Designing a minibinder for a DUF104 domain-containing protein

The target is a DUF104 domain-containing protein from Alphaproteobacteria.

Target sequence: MAKRVKSLPQERGTVLFDIVFADGSRASNRRVPVEILGGLDGDQPARDLIEQQEAEIAQKAGRPPRVIQSLTRAARPEPRPVQE

Starting binder sequence: HKSLAEIYLEKAERLERTVKRLARRYPSGEYDFDYLLLELDKLKEVVRRLAAAAAAGSPAAREEYREYKEYFEESFRELRAILQFHIERIKRQ

Predicted starting complex, target first:
Amino acid sequence: MAKRVKSLPQERGTVLFDIVFADGSRASNRRVPVEILGGLDGDQPARDLIEQQEAEIAQKAGRPPRVIQSLTRAARPEPRPVQE
Amino acid sequence: HKSLAEIYLEKAERLERTVKRLARRYPSGEYDFDYLLLELDKLKEVVRRLAAAAAAGSPAAREEYREYKEYFEESFRELRAILQFHIERIKRQ
């Protein structure tokens, strides 16, 4: 069987997203792989992934999934030893 | 003498305990601790795959071992950074 890595998530880079849900609640710093964001659909693949994440979370919590109202790219939380 | 998989599992479990403790104290959802718990569950599965690859020992398994190792290290570092960001926000409240 040929070596395949497609079943292992690639961590060559992520973009962090902040979400506002329709009920007014928020989520922050959700990771989206950069390789799904380079296409013609803008951030729609990020929206789809985060909906899937929310469905998994909601299933574990025993509640309906929250509906995304808005989605924005967020700054990466890391130390800043020098001003950029 | 602990294996790398045992070390990684301990790291993931320690971070998970911290996140669970914070989620109980700050249940609002603002800090998205349930997401961090979901991602940590995925990392624990990666550790199981790392251990299986180590036990298999074939050339293909050694390649998978290296990739699981790199994935765990990068993802764990990022999740810990996200948690620290939320902790700093909590401290400022």

All structures and binding effects described here are computed, not measured.

What does E88D, in the binder's third helix, do?

Prediction: It performs on par with the starting design, which remains the current lead. Neither acid holds a steady target contact, so shortening the side chain probably matters little. Elsewhere, binder L79 loses contact with target R31.

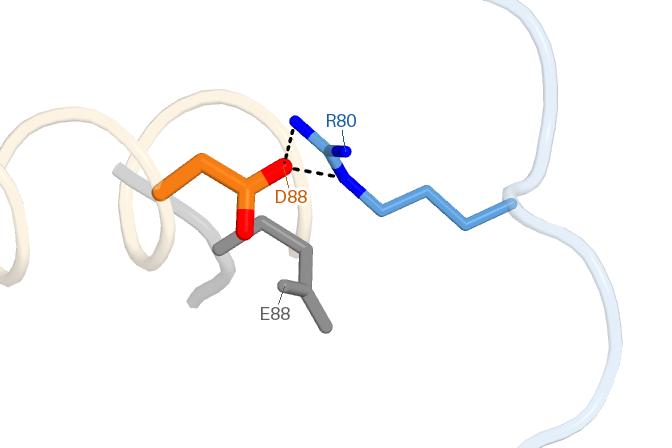
E88D near target R80, with the old side chain gray, the new one orange and target residues blue. Here and below, any dashes link polar atoms that lie close in one sampled model; a bond that most other predictions lack is treated as absent in the text.

How does Y35F/L38E/E67Q/R89M fare?

Prediction: The candidate greatly underperforms in silico and has no reliable pose. In the lead's second helix, Y35 hydrogen-bonds to the backbone of target R31, and L38 rests against target Q53, E56 and I57. Binder E67 and R89 meet target V5 and S28, respectively. Losing the hydroxyl or placing an acid beside target E56 could hurt, but neither is isolated.

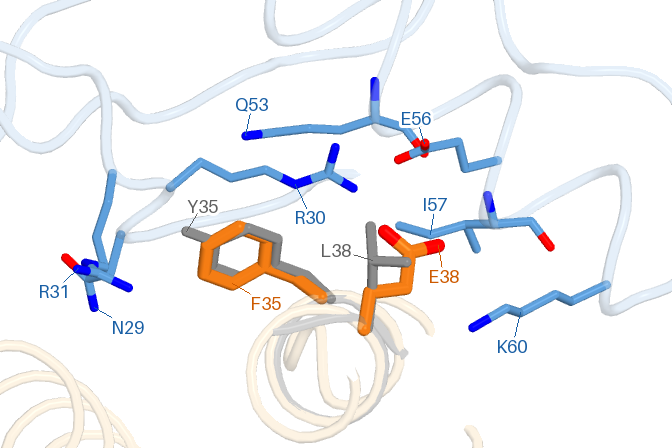
Y35F/L38E laid onto the earlier pose, near target R30, R31, Q53, E56 and I57.

What if K42E reverses a charge in the second helix?

Prediction: It underperforms by a wide margin. Binder K42 forms a salt bridge with target E56, and the variant cannot be placed confidently. Repulsion is conceivable, though one candidate cannot establish that the bridge is required.

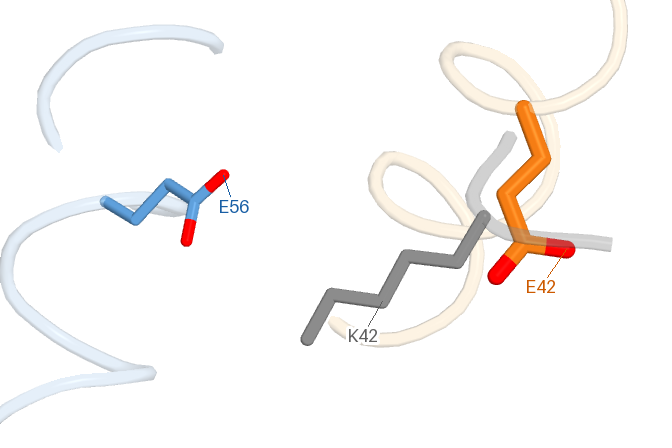
K42E beside target E56.

What comes of D32S/E39D/Y71S/A81G?

Prediction: This combination underperforms, and the pose shifts. Binder S32 trades a salt bridge with target R30 for a hydrogen bond to the backbone of target S28, while binder D39 pairs with target R30 and R31. Binder S71 loses the packing against target L8 and P9, and G81 makes no steady contact. Binder Y35 moves its hydrogen bond to target E54. No single cause is separable.

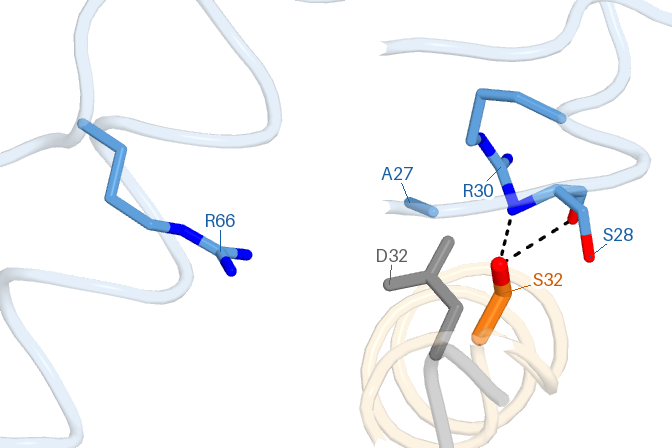
D32S with target A27, S28, R30 and R66.

How does D32R/D34P/E67K/L79M compare?

Prediction: It underperforms severely, with no dependable pose. The original residues contact target A27 and R30, I57, V5, and R31, respectively. Arginine at binder position 32 may repel target R30, and proline may distort the second helix.

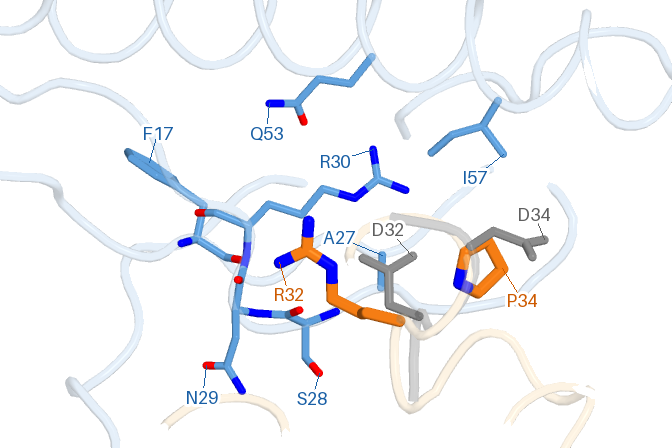
D32R/D34P laid onto the earlier pose, near target A27, R30 and I57.

What about D32V alone?

Prediction: The candidate underperforms in silico, and its placement is uncertain. Valine cannot reproduce aspartate's salt bridge to target R30, suggesting that the acid helps in this lead, consistent with the serine and arginine candidates.

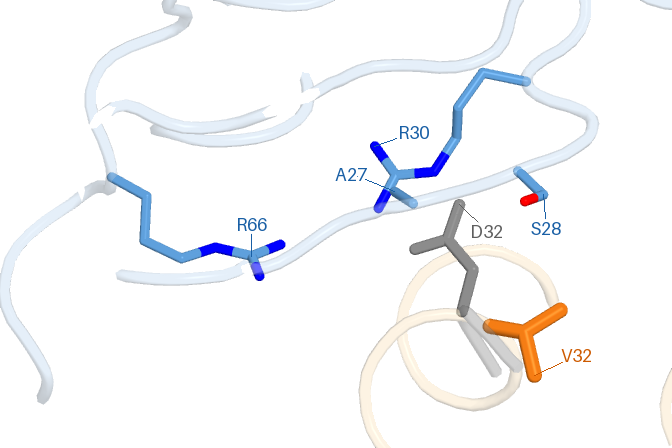
D32V with target A27, S28, R30 and R66.

What happens with Y71E/I82L in the third helix?

Prediction: It roughly matches the lead and is not kept. Binder E71 leaves target L8 and P9, while binder L82 retains contact with target N29 but not R31. The pose shifts, Y35 loses its backbone hydrogen bond, and binder D32 gains a salt bridge with target R66. Gains may offset losses.

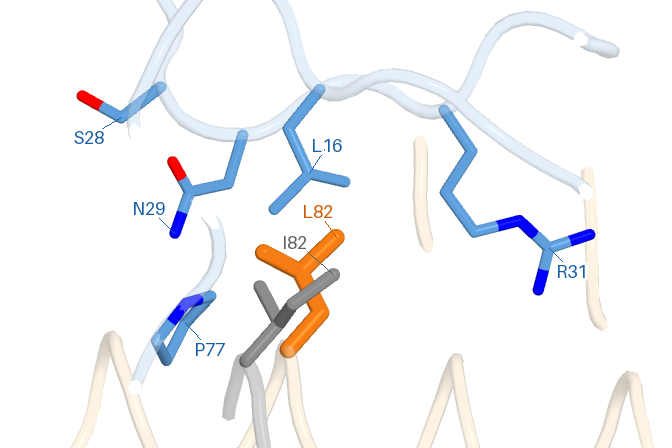
I82L among target L16, S28, N29, R31 and P77.

Where does E30R/Y71F land?

Prediction: About level, so the lead stays. Binder position 30, in the second helix, goes from grazing target S28 to sitting near the like-charged target R63. Binder F71 has no steady contact, hinting again that the tyrosine's packing is dispensable.

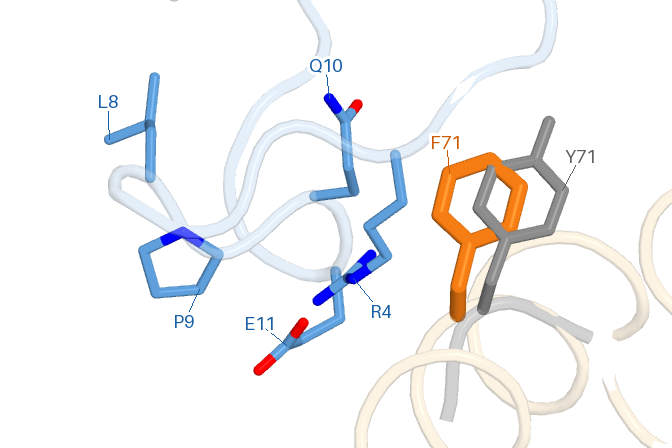
Y71F with target R4, L8, P9, Q10 and E11.

What does removing a charge with E30Q do?

Prediction: Performance is essentially unchanged, and the substitution is not retained. The side chain merely brushes target R26 instead of S28, so little appears to be at stake.

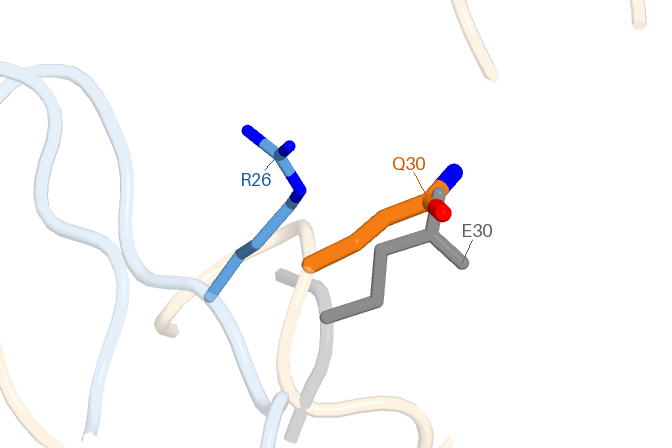
E30Q near target R26.

And E30R by itself?

Prediction: It ties with the lead without replacing it. Arginine again approaches target R63, and binder Y31 gains packing there, while several other contacts lapse. Position 30 seems tolerant of negative, neutral and positive side chains.

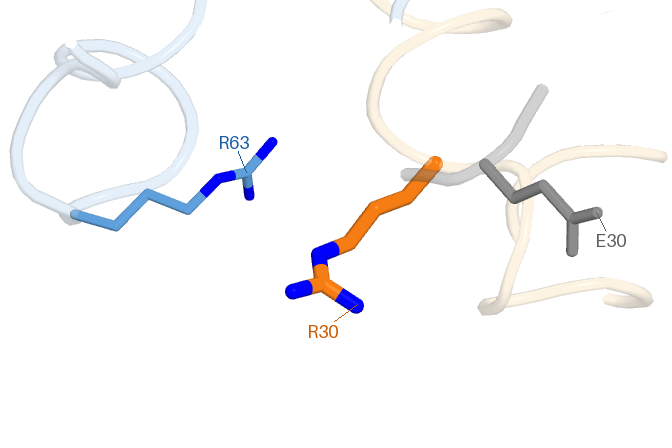
E30R near target R63, with the old binder laid onto the new pose.

How does Y35F/E39Y perform?

Prediction: The pair underperforms and yields no trustworthy pose. Both original residues engage target R31, Y35 through a hydrogen bond to its backbone and E39 through a salt bridge. Removing the hydroxyl, the charge or both could account for the decline.

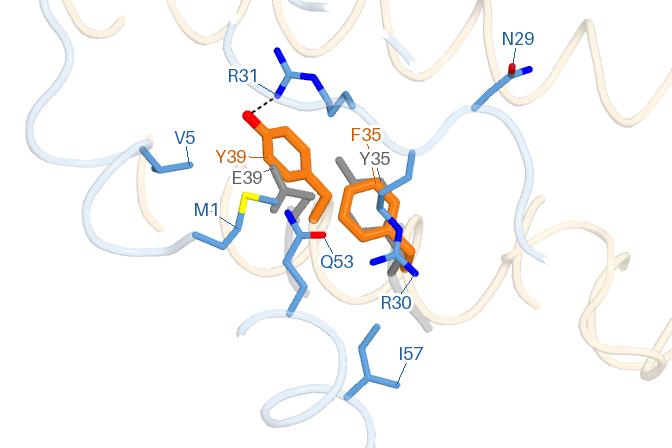
Y35F/E39Y near target R30, R31, Q53 and I57.

What about Y35F/A81I?

Prediction: This also underperforms, with its pose unresolved. Binder A81 only skims target P77. Every candidate carrying Y35F has underperformed, which suggests a useful hydroxyl, although the substitution always has company.

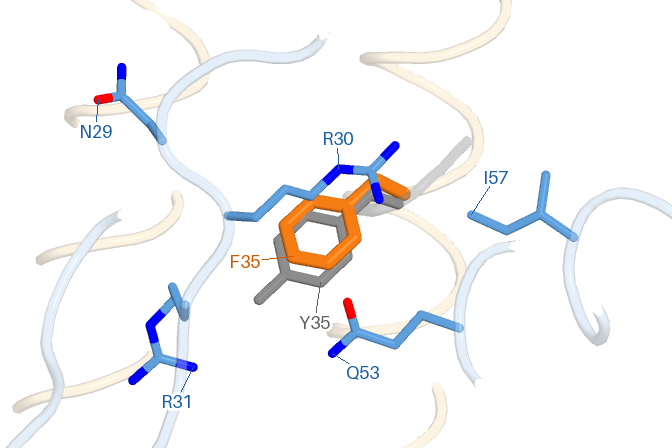
Y35F with target N29, R30, R31, Q53 and I57.

What follows from K42E/L83N?

Prediction: It outperforms in silico and becomes the current lead. Binder E42 now sits near target E56 as a like charge, replacing the salt bridge, and third-helix position 83 has no steady target contact before or after. Since K42E alone does so poorly, L83N appears to make the difference in this pairing, but the contacts do not explain how. The bridge is evidently not essential.

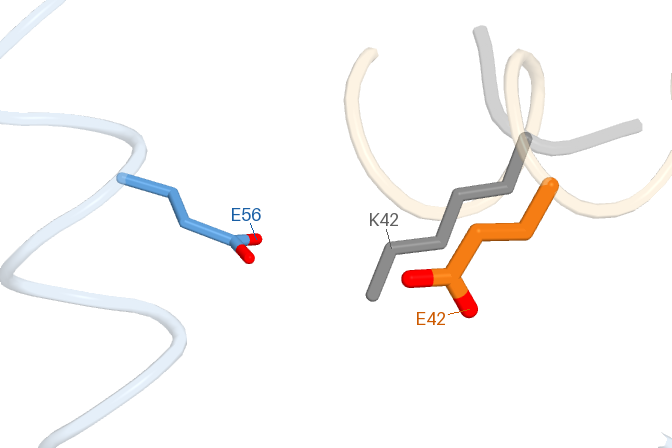
K42E beside target E56.

How does this lead respond to I82K?

Prediction: The candidate underperforms heavily and cannot be positioned reliably. Binder I82 lies against target N29 and R31. Leucine was tolerated in an earlier combination, whereas lysine probably brings an unwelcome positive charge to that arginine.

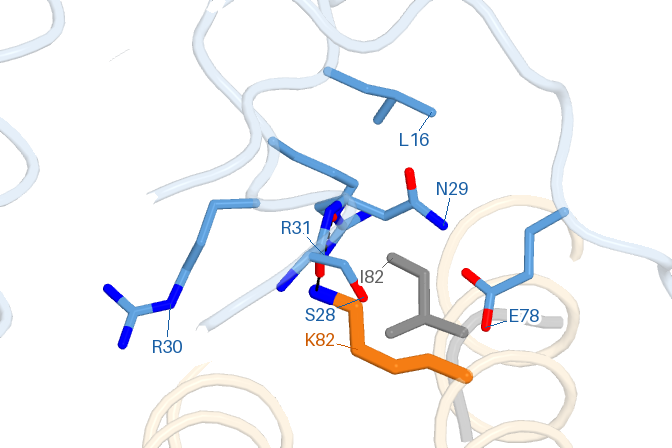
I82K near target L16, N29, R30 and R31.

What do two methionines, L38M/F85M, do?

Prediction: They underperform, and the pose moves. Binder M38 keeps target Q53 and I57 but loses E56, while binder position 85 switches from target N29 to P77. Flexible methionines may fit these surfaces less snugly than leucine and phenylalanine.

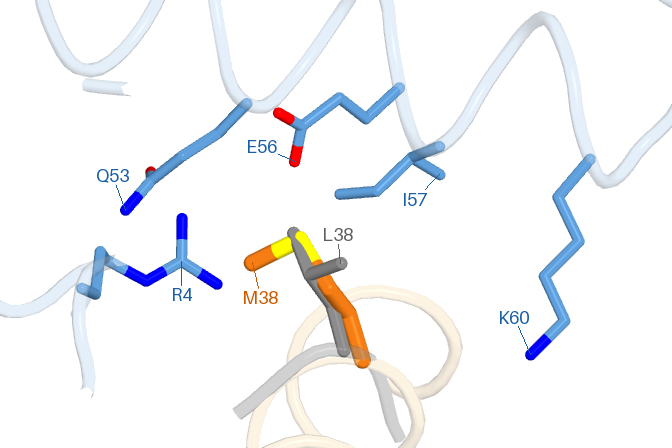
L38M near target Q53, E56, I57 and K60.

How does E39Q/E67Q/Q84M/F85R turn out?

Prediction: It underperforms the current lead. Binder Q39 holds target R31 by a hydrogen bond instead of a salt bridge, and binder R85 meets target P77 instead of N29. Positions 67 and 84 make little or no contact either way, so the lost acid or aromatic ring is the likelier cause.

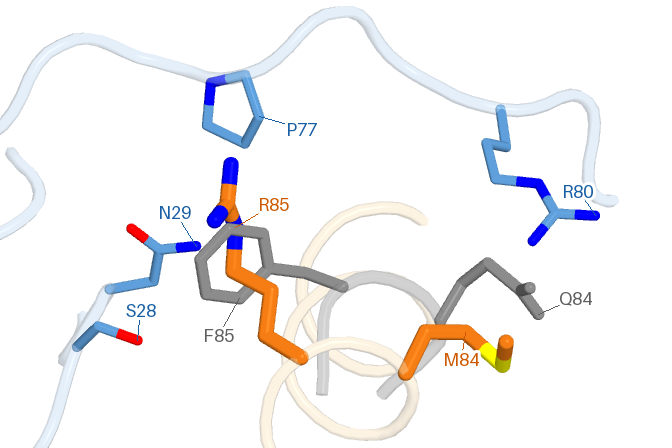
Q84M/F85R with target S28, N29, P77 and R80.

What does D34L do in the second helix?

Prediction: It greatly outperforms in silico and is carried forward. Aspartate contacts target I57, whereas leucine reaches both I57 and A61. A nonpolar side chain probably suits this hydrophobic patch on the target's helix, avoiding the cost of stripping water from a charge. Binder Y31 also gains contact with target I57, although binder D41 loses its salt bridge to target K60.

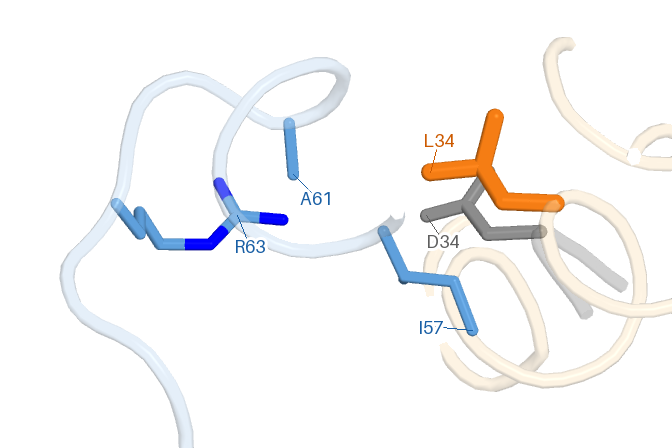
D34L with target I57, A61 and R63.

What is the effect of R24A/E74F/R77A/E88D?

Prediction: The candidate outperforms and takes over as the current lead. Binder E74 hardly reaches target R12, but F74 lies against target G13 and T14, where glycine may leave room for a flat ring. Positions 24, in the first helix, and 77 make no steady contact. Binder D88 gives up the salt bridge that E88 had by now formed with target R80, while binder E67 gains one with target R12. The new packing plausibly helps, but is not isolated.

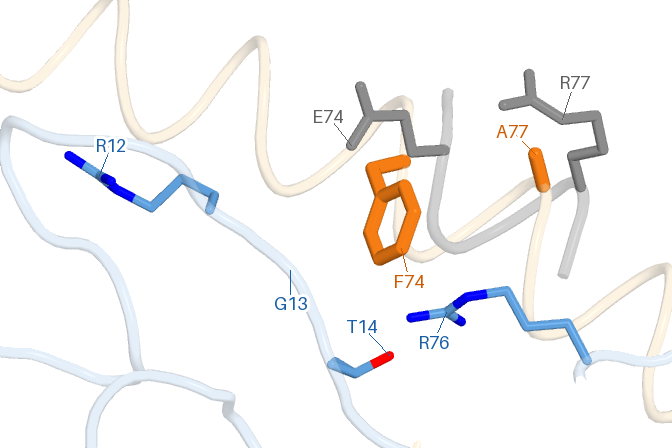
E74F/R77A with target R12, G13, T14 and R76.

How does Y31H/E39L/A81V/D88N compare?

Prediction: It underperforms sharply. Binder H31 preserves contacts with target I57 and R66, V81 gains packing against target P77, and N88 loses a marginal contact with target R80. Binder L39 cannot form the salt bridge to target R31, and binder E67 loses its bridge too. Position 39 is a reasonable suspect, since every candidate altering it underperforms, though none alters it alone.

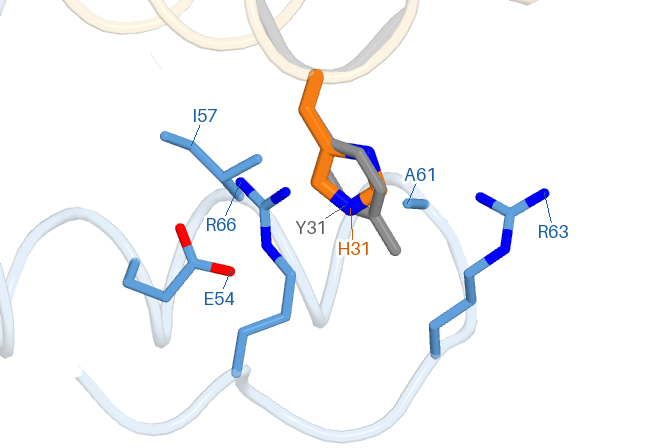
Y31H near target I57, A61, R63 and R66.

The best design carries R24A/D34L/K42E/E74F/R77A/L83N/E88D. It far outperforms the starting binder in silico, with a confidently predicted interface.

Final binder sequence: HKSLAEIYLEKAERLERTVKRLAARYPSGEYDFLYLLLELDELKEVVRRLAAAAAAGSPAAREEYREYKEYFEFSFAELRAINQFHIDRIKRQ

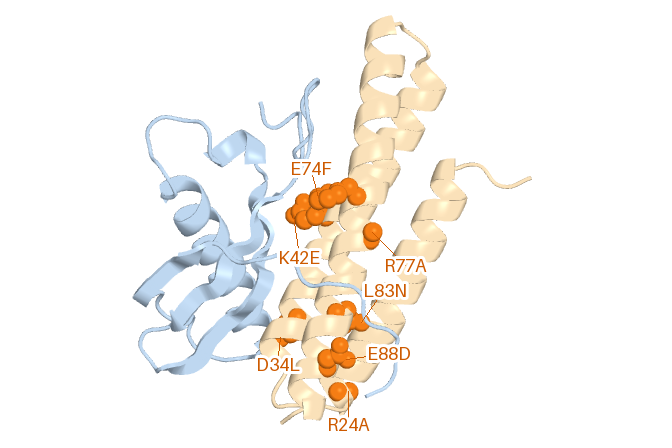
The final complex, with the target pale blue, the binder pale orange and side chains that differ from the start as orange spheres.

The predictions favor a binder whose second and third helices combine nonpolar packing with polar contacts around target R31. The clearest gain is leucine at binder position 34, against target I57, K60 and A61, flanked by binder Y31 and L38. Target R31 is served by binder E39 and E78 through salt bridges, Y35 and S75 through hydrogen bonds, and L79 and I82 through packing. Binder F74 covers target G13 and T14, and binder F85 covers target S28 and P77. Several of these roles rest on modelled contacts or combined substitutions only.

The predictions discourage lysine at binder position 82, and K42E without L83N. They also favor keeping D32 and, more tentatively, E39, the Y35 hydroxyl, L38 and F85, and avoiding proline at 34. Positions 30 and 71 appear to leave more room for variation.